Minibinder changes against antagonist protein RsbS

The surface this binder covers on antagonist protein RsbS, from Rhodospirillales, is a largely hydrophobic patch formed by a helix, the loops on either side of it and a short strand. The binder is a helical miniprotein of 63 residues. All structures and binding outcomes here come from computation, and none has been measured.

Target sequence, which may be one domain of the protein: MEGVHILTVEGVLVVTLPGVTDDRMAERLVEEVAGRLVEHRARAVVIDVSNARLIDSFMGRVLEQMARTARLMGVEPMLTGMRPEVAITLIELGMTLGGIATALSLEHGLARLRERAGGRS

Starting binder: SEAREIIEELLELFFGILDKSDEEVKKKREKIVEEAREKGLSPELVDAALEQITDRYKKEQEQ

Structure prediction before any mutation:
């Protein structure tokens, strides 16, 4: 089961990821997300990993690449729903994910992004 | 691993104060994140882990 969903909510691209997938799907996912960010002119991307009970180094690199790509495109990346054990694994793998915002859940992340947009003058 | 040992020590300190006020937990969380940064760990990942641990604790107390 891939468990990947991509949708747009209020100018925010929402990507739901599993913690483990095969290498070919991971490559396609990064390319597809980049294309969707351009197509929808997204202002932010929320990468939700709430369905991941574990994560491997392969998916950790996908997360890093998505965040970096989004920033280069002027799109704010946000990581949501990351279980503590997943976060610990990413730390052990040496991932920094520098500058990525995090939130408890997809709902909290979207709410934060709405507040930022609504408060913008 | 060395990173694992550092994280586990920091988590033990955090677990010890989860029953305190929200303000005290938040302050300790900030201190732990800064210590993690000084030791070369990602402050963003550490902060996210502590936030999730806090949320789990609060949900367990409500049940």
């Amino acid at each position: 089961m891939e468990g990947v969903h991509i949708l747009t909510v209020e100018g925010v691209l929402v990507v739901t990821l599993p913690g483990v997938t095969d290498d070919r799907m991971a490559e396609r996912l990064v390319e597809e997300v980049a294309g969707r960010l351009v197509e929808h002119r997204a202002r932010a991307v929320v990468i939700d990993v709430s369905n991941a009970r574990l994560i491997d180094s392969f998916m950790g690199r996908v997360l890093e690449q998505m965040a970096r790509t989004a920033r280069l495109m002027g799109v704010e990346p946000m990581l949501t729903g990351m279980r503590p054990e997943v976060a610990i694994t990413l730390i052990e793998l040496g991932m920094t994910l520098g500058g990525i915002a995090t939130a408890l859940s997809l709902e909290h992340g979207l709410a934060r992004l709405r507040e930022r947009a609504g408060g913008r003058s | 691993s060395e990173a694992r040992e550092i994280i586990e020590e920091l988590l033990e300190l955090f677990f010890g104060i989860l029953d305190k006020s929200d303000e005290e937990v938040k302050k300790k969380r900030e201190k732990i994140v800064e210590e993690a940064r000084e030791k070369g760990l990602s402050p963003e990942l550490v902060d996210a882990a502590l936030e999730q641990i806090t949320d789990r604790y609060k949900k367990e107390q409500e049940q």

The target helix presents Pro84, Ile88, Ile91 and Glu92, with Met82, Met95, Thr96, Thr102 and Leu104 nearby. The binder's first helix lies against Ile88, Ile91 and Glu92. The loop before its third helix meets Ile91 and Thr96, and the third helix runs on toward Pro84 and Leu104.

Trial 1. The variant with binder arginine 4 to tyrosine, serine 42 to glutamate and arginine 56 to lysine is predicted to be affinity-lowering. Before the changes, Arg4 in the first helix forms a salt bridge with target Glu92, loop residue Ser42 hydrogen-bonds to the backbone of target Thr96, and Arg56 in the third helix only grazes target Glu85. The variant has no reliable placement, so its new contacts are unknown. Tyrosine cannot supply the positive charge, and glutamate lacks serine's small hydroxyl. Either loss could matter, and the starting design stays.

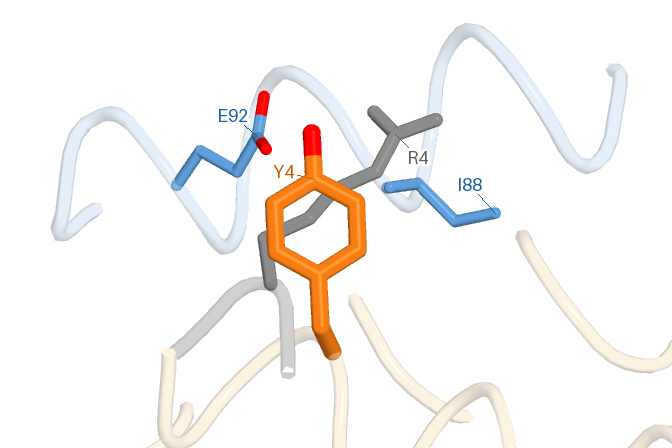
Arginine 4 to tyrosine, overlaid on the earlier design's pose near target Ile88 and Glu92, with the old side chain gray, the new one orange and target residues blue. Throughout, dashed lines are the polar contacts of just the one model drawn; the discussion ignores those that don't recur across predictions.

Trial 2. Changing leucine 41 to tryptophan and serine 42 to isoleucine impairs predicted binding. In this binder loop, Leu41 rests against target Ile91 while Ser42 bonds to Thr96. The model cannot settle on a complex for the variant. Both replacements are bulkier and isoleucine has no hydroxyl, so crowding or a lost hydrogen bond may be responsible. Neither change is kept.

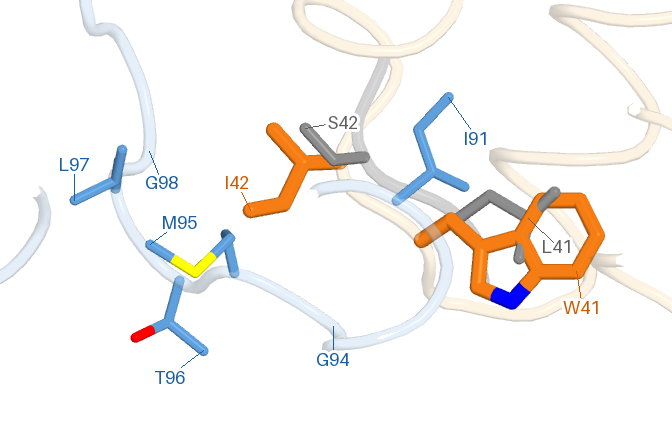
Leucine 41 to tryptophan and serine 42 to isoleucine, with target Ile91, Met95, Thr96 and Leu97.

Trial 3. I'd call arginine 56 to glutamine a predicted winner for binding the target. This third-helix position sits at the rim of the interface, where arginine brushes target Glu85 and glutamine brushes Pro84 instead. Elsewhere, binder Ser1 gains a hydrogen bond to target Glu92. A shorter, neutral side chain may let the binder seat a little differently, although the local contacts are too faint to explain the gain. Gln56 is carried forward in the best design so far.

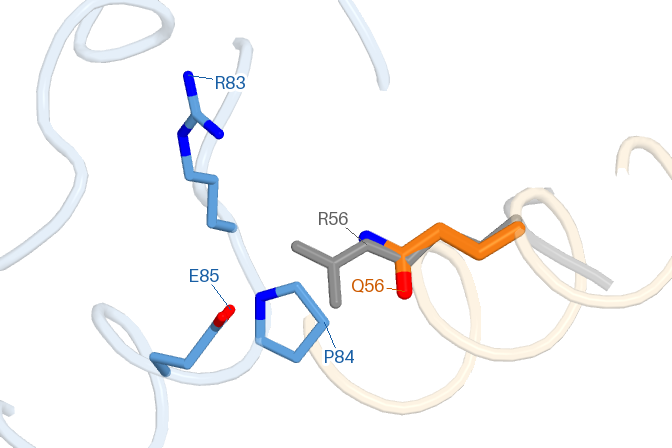
Arginine 56 to glutamine, with target Arg83, Pro84 and Glu85.

Trial 4. The expected effect on affinity of leucine 11 to tyrosine with isoleucine 53 to tyrosine is strongly detrimental. Leu11, in the binder's first helix, lies against target Ile88, and Ile53, in the third, lies against Pro84. With both tyrosines present, no dependable binding arrangement emerges. Two large rings may be too much for this end of the target helix, but the trial cannot separate their effects. The pair is dropped.

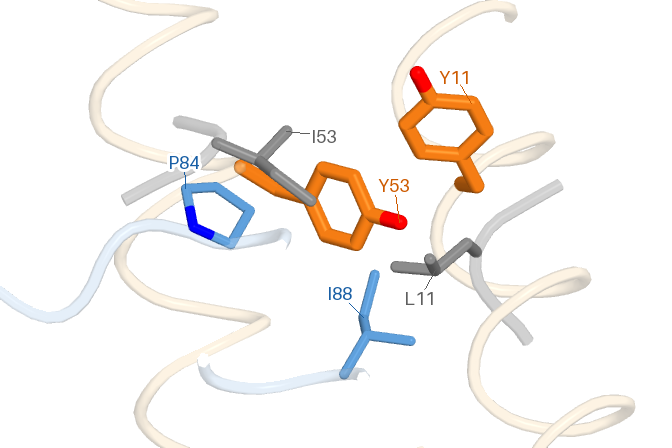
Leucine 11 and isoleucine 53 each changed to tyrosine, overlaid on the earlier design's pose near target Pro84 and Ile88.

Trial 5. The variant with phenylalanine 14 to lysine and isoleucine 53 to tyrosine is modelled as sharply affinity-lowering. Phe14, in the first helix, has no lasting contact with the target, whereas Ile53 sits on target Pro84. The variant's position on the target is uncertain. Tyr53 is shared with the previous trial, which raises suspicion, but replacing a hydrophobic ring with a charge could also unsettle the binder's own fold. The best design so far is unchanged.

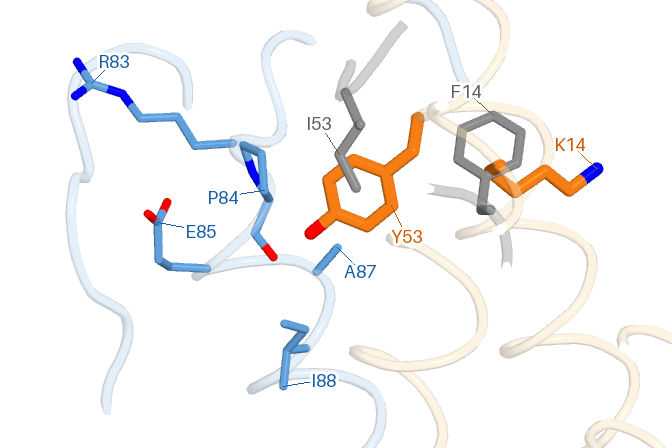
Phenylalanine 14 to lysine and isoleucine 53 to tyrosine, with target Pro84, Glu85, Ala87 and Ile88.

Trial 6. Changing alanine 49 to phenylalanine, glutamate 51 to threonine and glutamine 52 to tryptophan greatly impairs computed binding. All three lie in the third helix. Ala49 meets target Pro84, Glu51 meets Leu104, and Gln52 fits among Met82, Pro84 and Leu104 while hydrogen-bonding to the Leu104 backbone. No convincing complex is found afterward. The likely difficulty is that large rings replace a methyl group and a slender amide on a closely fitted face, though threonine may contribute. None is retained.

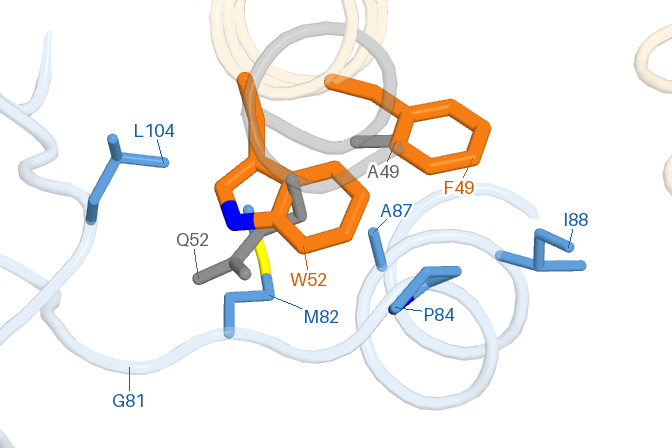
Alanine 49 to phenylalanine and glutamine 52 to tryptophan, with target Met82, Pro84, Ala87 and Leu104.

Trial 7. I'd call alanine 3 to proline with valine 46 to alanine a winner for predicted binding. Binder position 3 lightly touches target Ile91 and Glu92 both before and after, and position 46 keeps its faint contact with Ile91. The contacts therefore don't explain the improvement. Proline is often well accommodated at the start of a helix, and alanine favors helix more than valine does, so the benefit may lie in the binder's own shape. Both changes are carried forward.

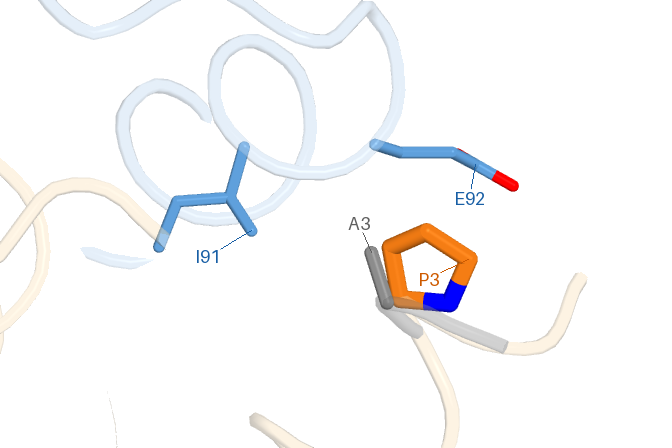
Alanine 3 to proline, with target Ile91 and Glu92.

Trial 8. For leucine 11 to tyrosine, isoleucine 53 to tyrosine and glutamate 62 to alanine, the predicted effect on affinity is heavily detrimental. Leu11 and Ile53 cover target Ile88 and Pro84, while Glu62, near the binder's C-terminus, makes no steady contact. The model again cannot place the variant with confidence. Removing that outlying charge does not appear to rescue the tyrosine pair, and the trial 7 design stays.

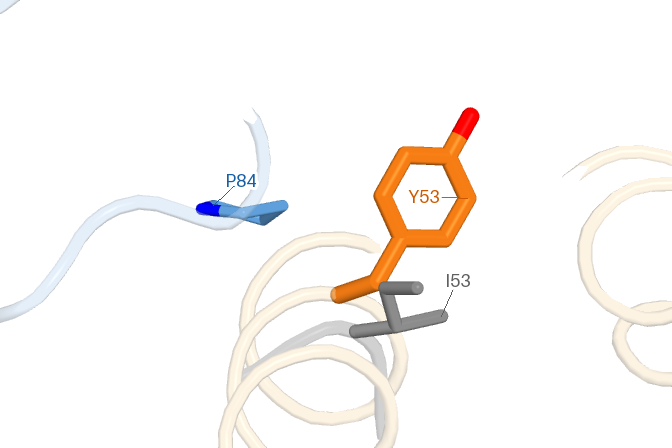
Isoleucine 53 to tyrosine, with target Pro84.

Trial 9. The variant with just leucine 11 to tyrosine and isoleucine 53 to tyrosine is again computed to be strongly affinity-lowering. This repeats trial 4 on a binder that now has Pro3 and Ala46. The original hydrophobic contacts with target Ile88 and Pro84 give way to an unresolved arrangement. The improved background evidently does not make the pair acceptable, and it is discarded.

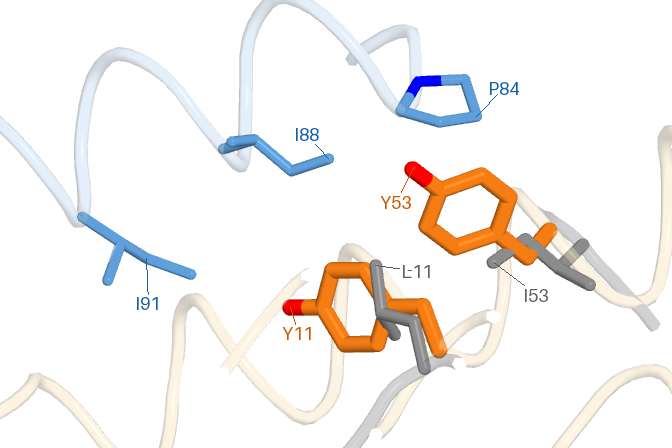
Tyrosine replacing leucine 11 and isoleucine 53, with target Pro84, Ile88 and Ile91.

Trial 10. Combining leucine 11 to tyrosine, aspartate 47 to leucine and isoleucine 53 to tyrosine severely impairs modelled binding. Asp47 lies in the third helix without a persistent target contact, so leucine there has no obvious way to compensate for disturbed packing at target Ile88 and Pro84. No trustworthy complex results. The tyrosine pair remains the simplest explanation, and nothing is kept.

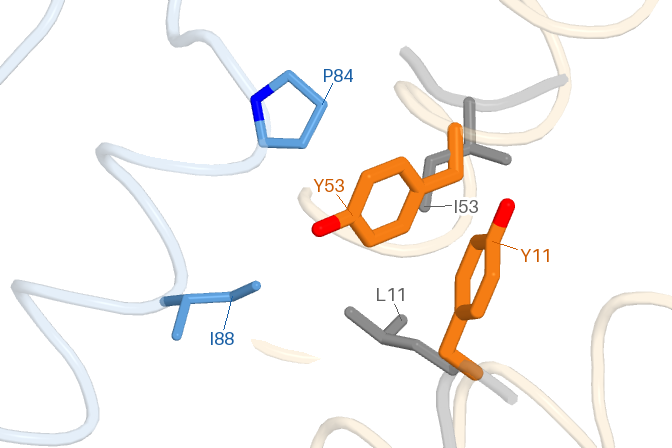
Leucine 11 to tyrosine and isoleucine 53 to tyrosine, with target Pro84 and Ile88.

Trial 11. I'd call leucine 11 to isoleucine with glutamate 51 to glutamine a heavy loser for predicted binding. Leu11 rests on target Ile88 and Glu51 on Leu104, and the variant cannot be located reliably on the target. Both changes look conservative. However, isoleucine branches closer to the backbone and reaches less far than leucine, and glutamine removes a negative charge. Which matters more is unresolved, and both are dropped.

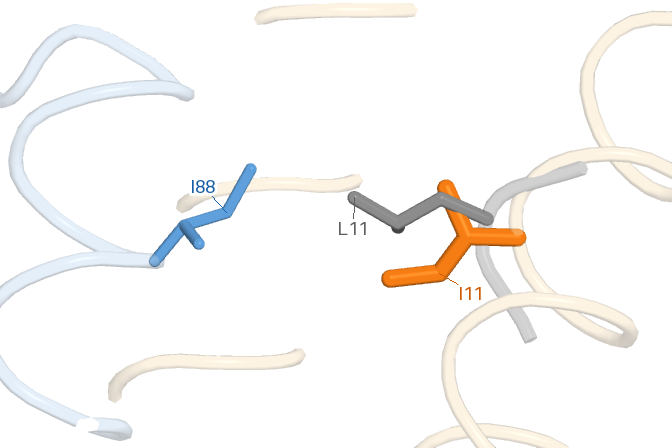
Leucine 11 to isoleucine, overlaid on the earlier design's pose near target Ile88.

Trial 12. The computed effect on affinity of leucine 11 to methionine, glutamate 44 to lysine and isoleucine 53 to lysine is strongly detrimental. In the best design so far, Glu44 at the start of the third helix only skims the target stretch from Thr96 to Ile100, while Leu11 and Ile53 meet Ile88 and Pro84. The new contacts cannot be read with confidence. Lysine plausibly makes a poor partner for the nonpolar ring of Pro84, but the charge reversal at 44 and the more flexible methionine are also candidates. The variant is set aside.

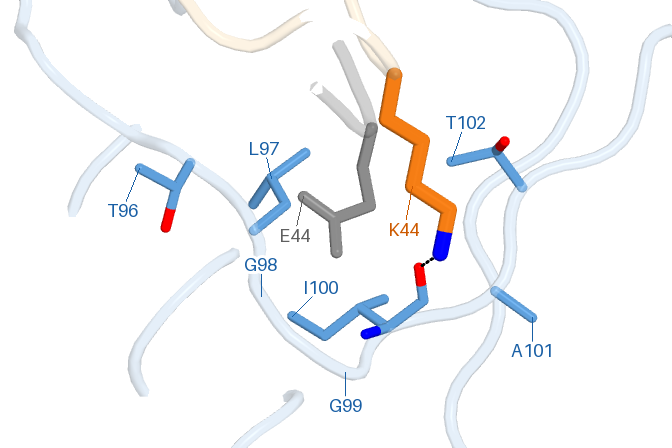
Glutamate 44 to lysine, with the target stretch from Thr96 to Thr102.

Trial 13. The variant with leucine 11 to tyrosine, leucine 41 to alanine and serine 42 to histidine is predicted to be greatly affinity-lowering. The original residues contact target Ile88, Ile91 and Thr96 respectively, and the variant has no settled position. Alanine removes most of the side chain covering Ile91, and histidine puts a ring where serine bonds to the target backbone. With trials 1 and 2, this suggests a loop sensitive to side-chain size, although Tyr11 is a confounder here. No change is adopted.

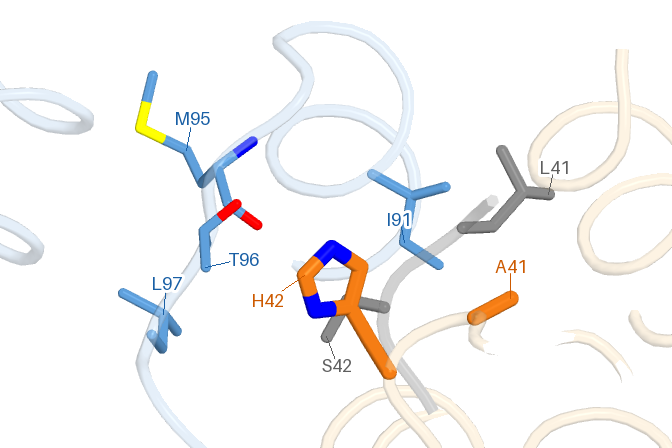
Leucine 41 to alanine and serine 42 to histidine, with target Ile91, Met95, Thr96 and Leu97.

Trial 14. Changing arginine 29 to methionine and isoleucine 53 to tyrosine sharply impairs expected binding. Arg29, in the binder's second helix, has no regular contact with the target, leaving Ile53 against Pro84 as the only direct contact altered. The modelled complex is again unreliable. Tyr53 has now fared badly with Leu11 left in place here and in trial 5, which points toward a poor fit at position 53, although it is never tested alone. The trial 7 design remains.

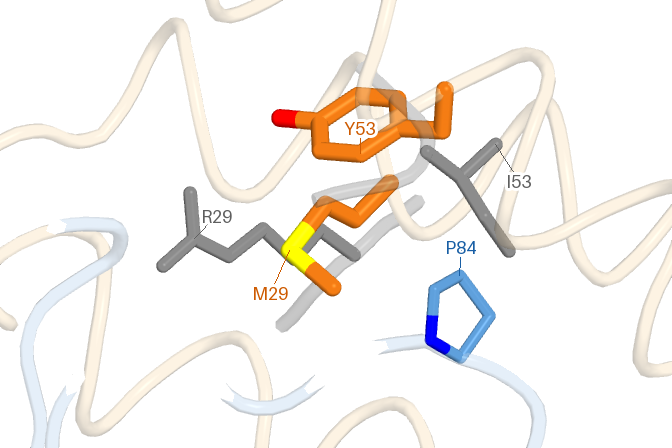
Arginine 29 to methionine and isoleucine 53 to tyrosine, with target Pro84.

Trial 15. I'd call leucine 11 to tyrosine, aspartate 55 to histidine and glutamate 62 to alanine a predicted winner for binding the target. Where Leu11 meets only target Ile88, Tyr11 lies against both Ile88 and Pro84 and hydrogen-bonds to the Pro84 backbone. His55 in the third helix keeps aspartate's contact with target Leu104, and position 62 stays clear of the target. Tyrosine's longer reach and hydroxyl offer the most visible explanation, though the three changes share the credit. Unlike the earlier Tyr11 variants, this one retains Ile53, Leu41 and Ser42 together, so those losses may have come from the accompanying changes. All three are carried forward.

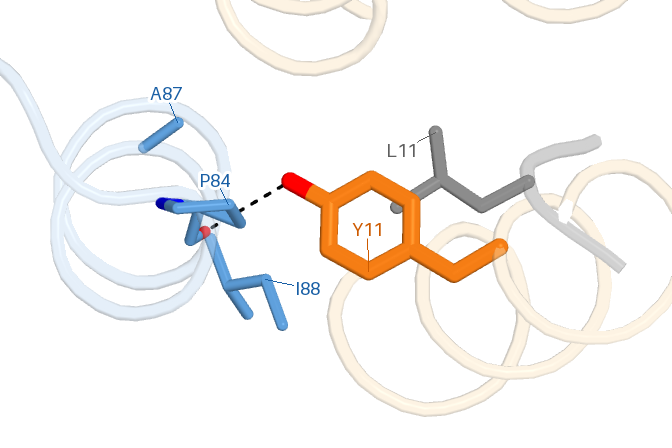
Leucine 11 to tyrosine, with target Pro84, Ala87 and Ile88.

Trial 16. For glutamate 2 to alanine, tyrosine 11 to leucine and valine 25 to isoleucine, the modelled effect on affinity is strongly detrimental. Leu11 still meets target Ile88 but loses both the packing and the hydrogen bond at Pro84. Binder Glu44 gains contact with target Gly99, which is not enough to compensate. Positions 2 and 25 have no steady target contact in either form. The result supports a role for Tyr11 without isolating it, and the trial 15 design stays.

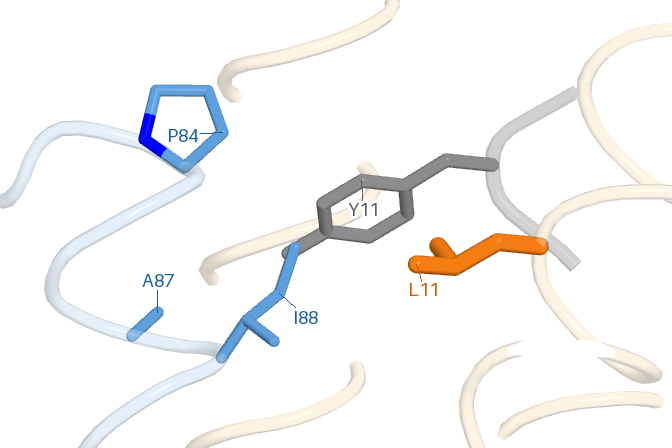
Tyrosine 11 to leucine, with target Pro84, Ala87 and Ile88.

Trial 17. The variant with serine 21 to asparagine, aspartate 22 to glutamate and glutamate 23 to alanine is computed to be greatly affinity-lowering. These residues lead from a loop into the binder's second helix, and none engages the target before or after, so the contacts offer no explanation. Serine followed by acidic residues commonly stabilizes the start of a helix, and altering that arrangement may disturb the fold. The changes are dropped.

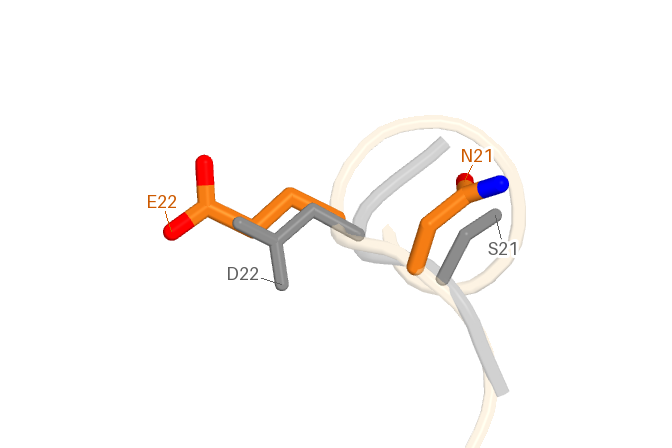
Serine 21 to asparagine and aspartate 22 to glutamate, with no target residue close enough to be drawn.

Trial 18. Changing glutamine 61 to lysine doesn't appreciably move predicted binding. Neither side chain makes a lasting target contact from this position near the end of the third helix. Swapping one long polar residue for another seems to be tolerated there, and Gln61 stays.

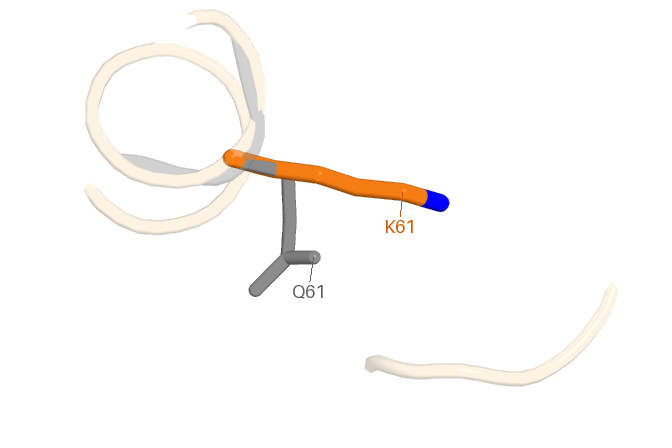
Glutamine 61 to lysine, with no target residue close enough to be drawn.

The best design overall is the one from trial 15. It differs from the start by Pro3, Tyr11, Ala46, His55, Gln56 and Ala62. Its predicted binding is far better than the starting design's, and its interface is modelled with confidence.

Final binder: SEPREIIEELYELFFGILDKSDEEVKKKREKIVEEAREKGLSPELADAALEQITHQYKKEQAQ

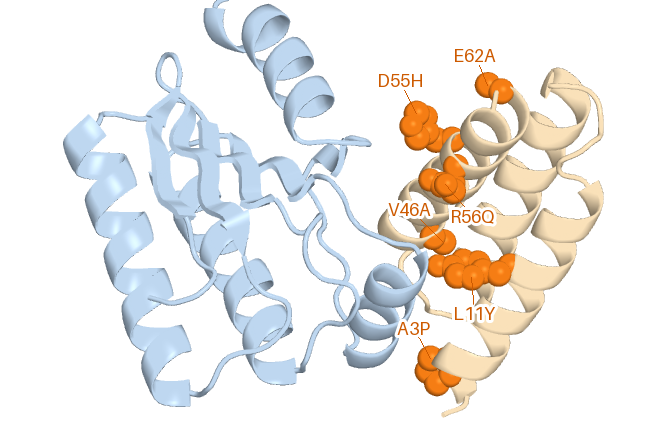
The whole final complex, with the target pale blue, the binder pale orange and the side chains that differ from the start as orange spheres.

The predictions favor a binder that covers the target's hydrophobic patch with closely fitted side chains and adds polar bonds around it. Binder Ile7 and Leu41 cover target Ile91, with Ile7 also reaching Ile88, and Leu45 sits among Met82, Leu90, Ile91, Met95 and Leu97. These positions suit medium-sized aliphatic residues, although 7 and 45 are never varied. At target Pro84, the favored combination is tyrosine at 11, offering a ring and a hydroxyl, with isoleucine at 53. At target Glu92, the model has a positive Arg4 and a hydrogen bond from Ser1, with Pro3 alongside. Small, polar Ser42 and the amide-bearing Gln52 bond to the backbone at target Thr96 and Leu104, while Ala48 meets Thr102 and Glu51 and His55 lie against Leu104. Neutral glutamine is preferred to arginine at 56.

The predictions disfavor variants that put tyrosine or lysine at 53, large rings at 49 and 52, or replacements into the Leu41 and Ser42 loop. They also argue for leaving Glu51 and the start of the second helix alone. Each of these warnings rests on changes made in combination, so it applies more firmly to the combination than to any single residue.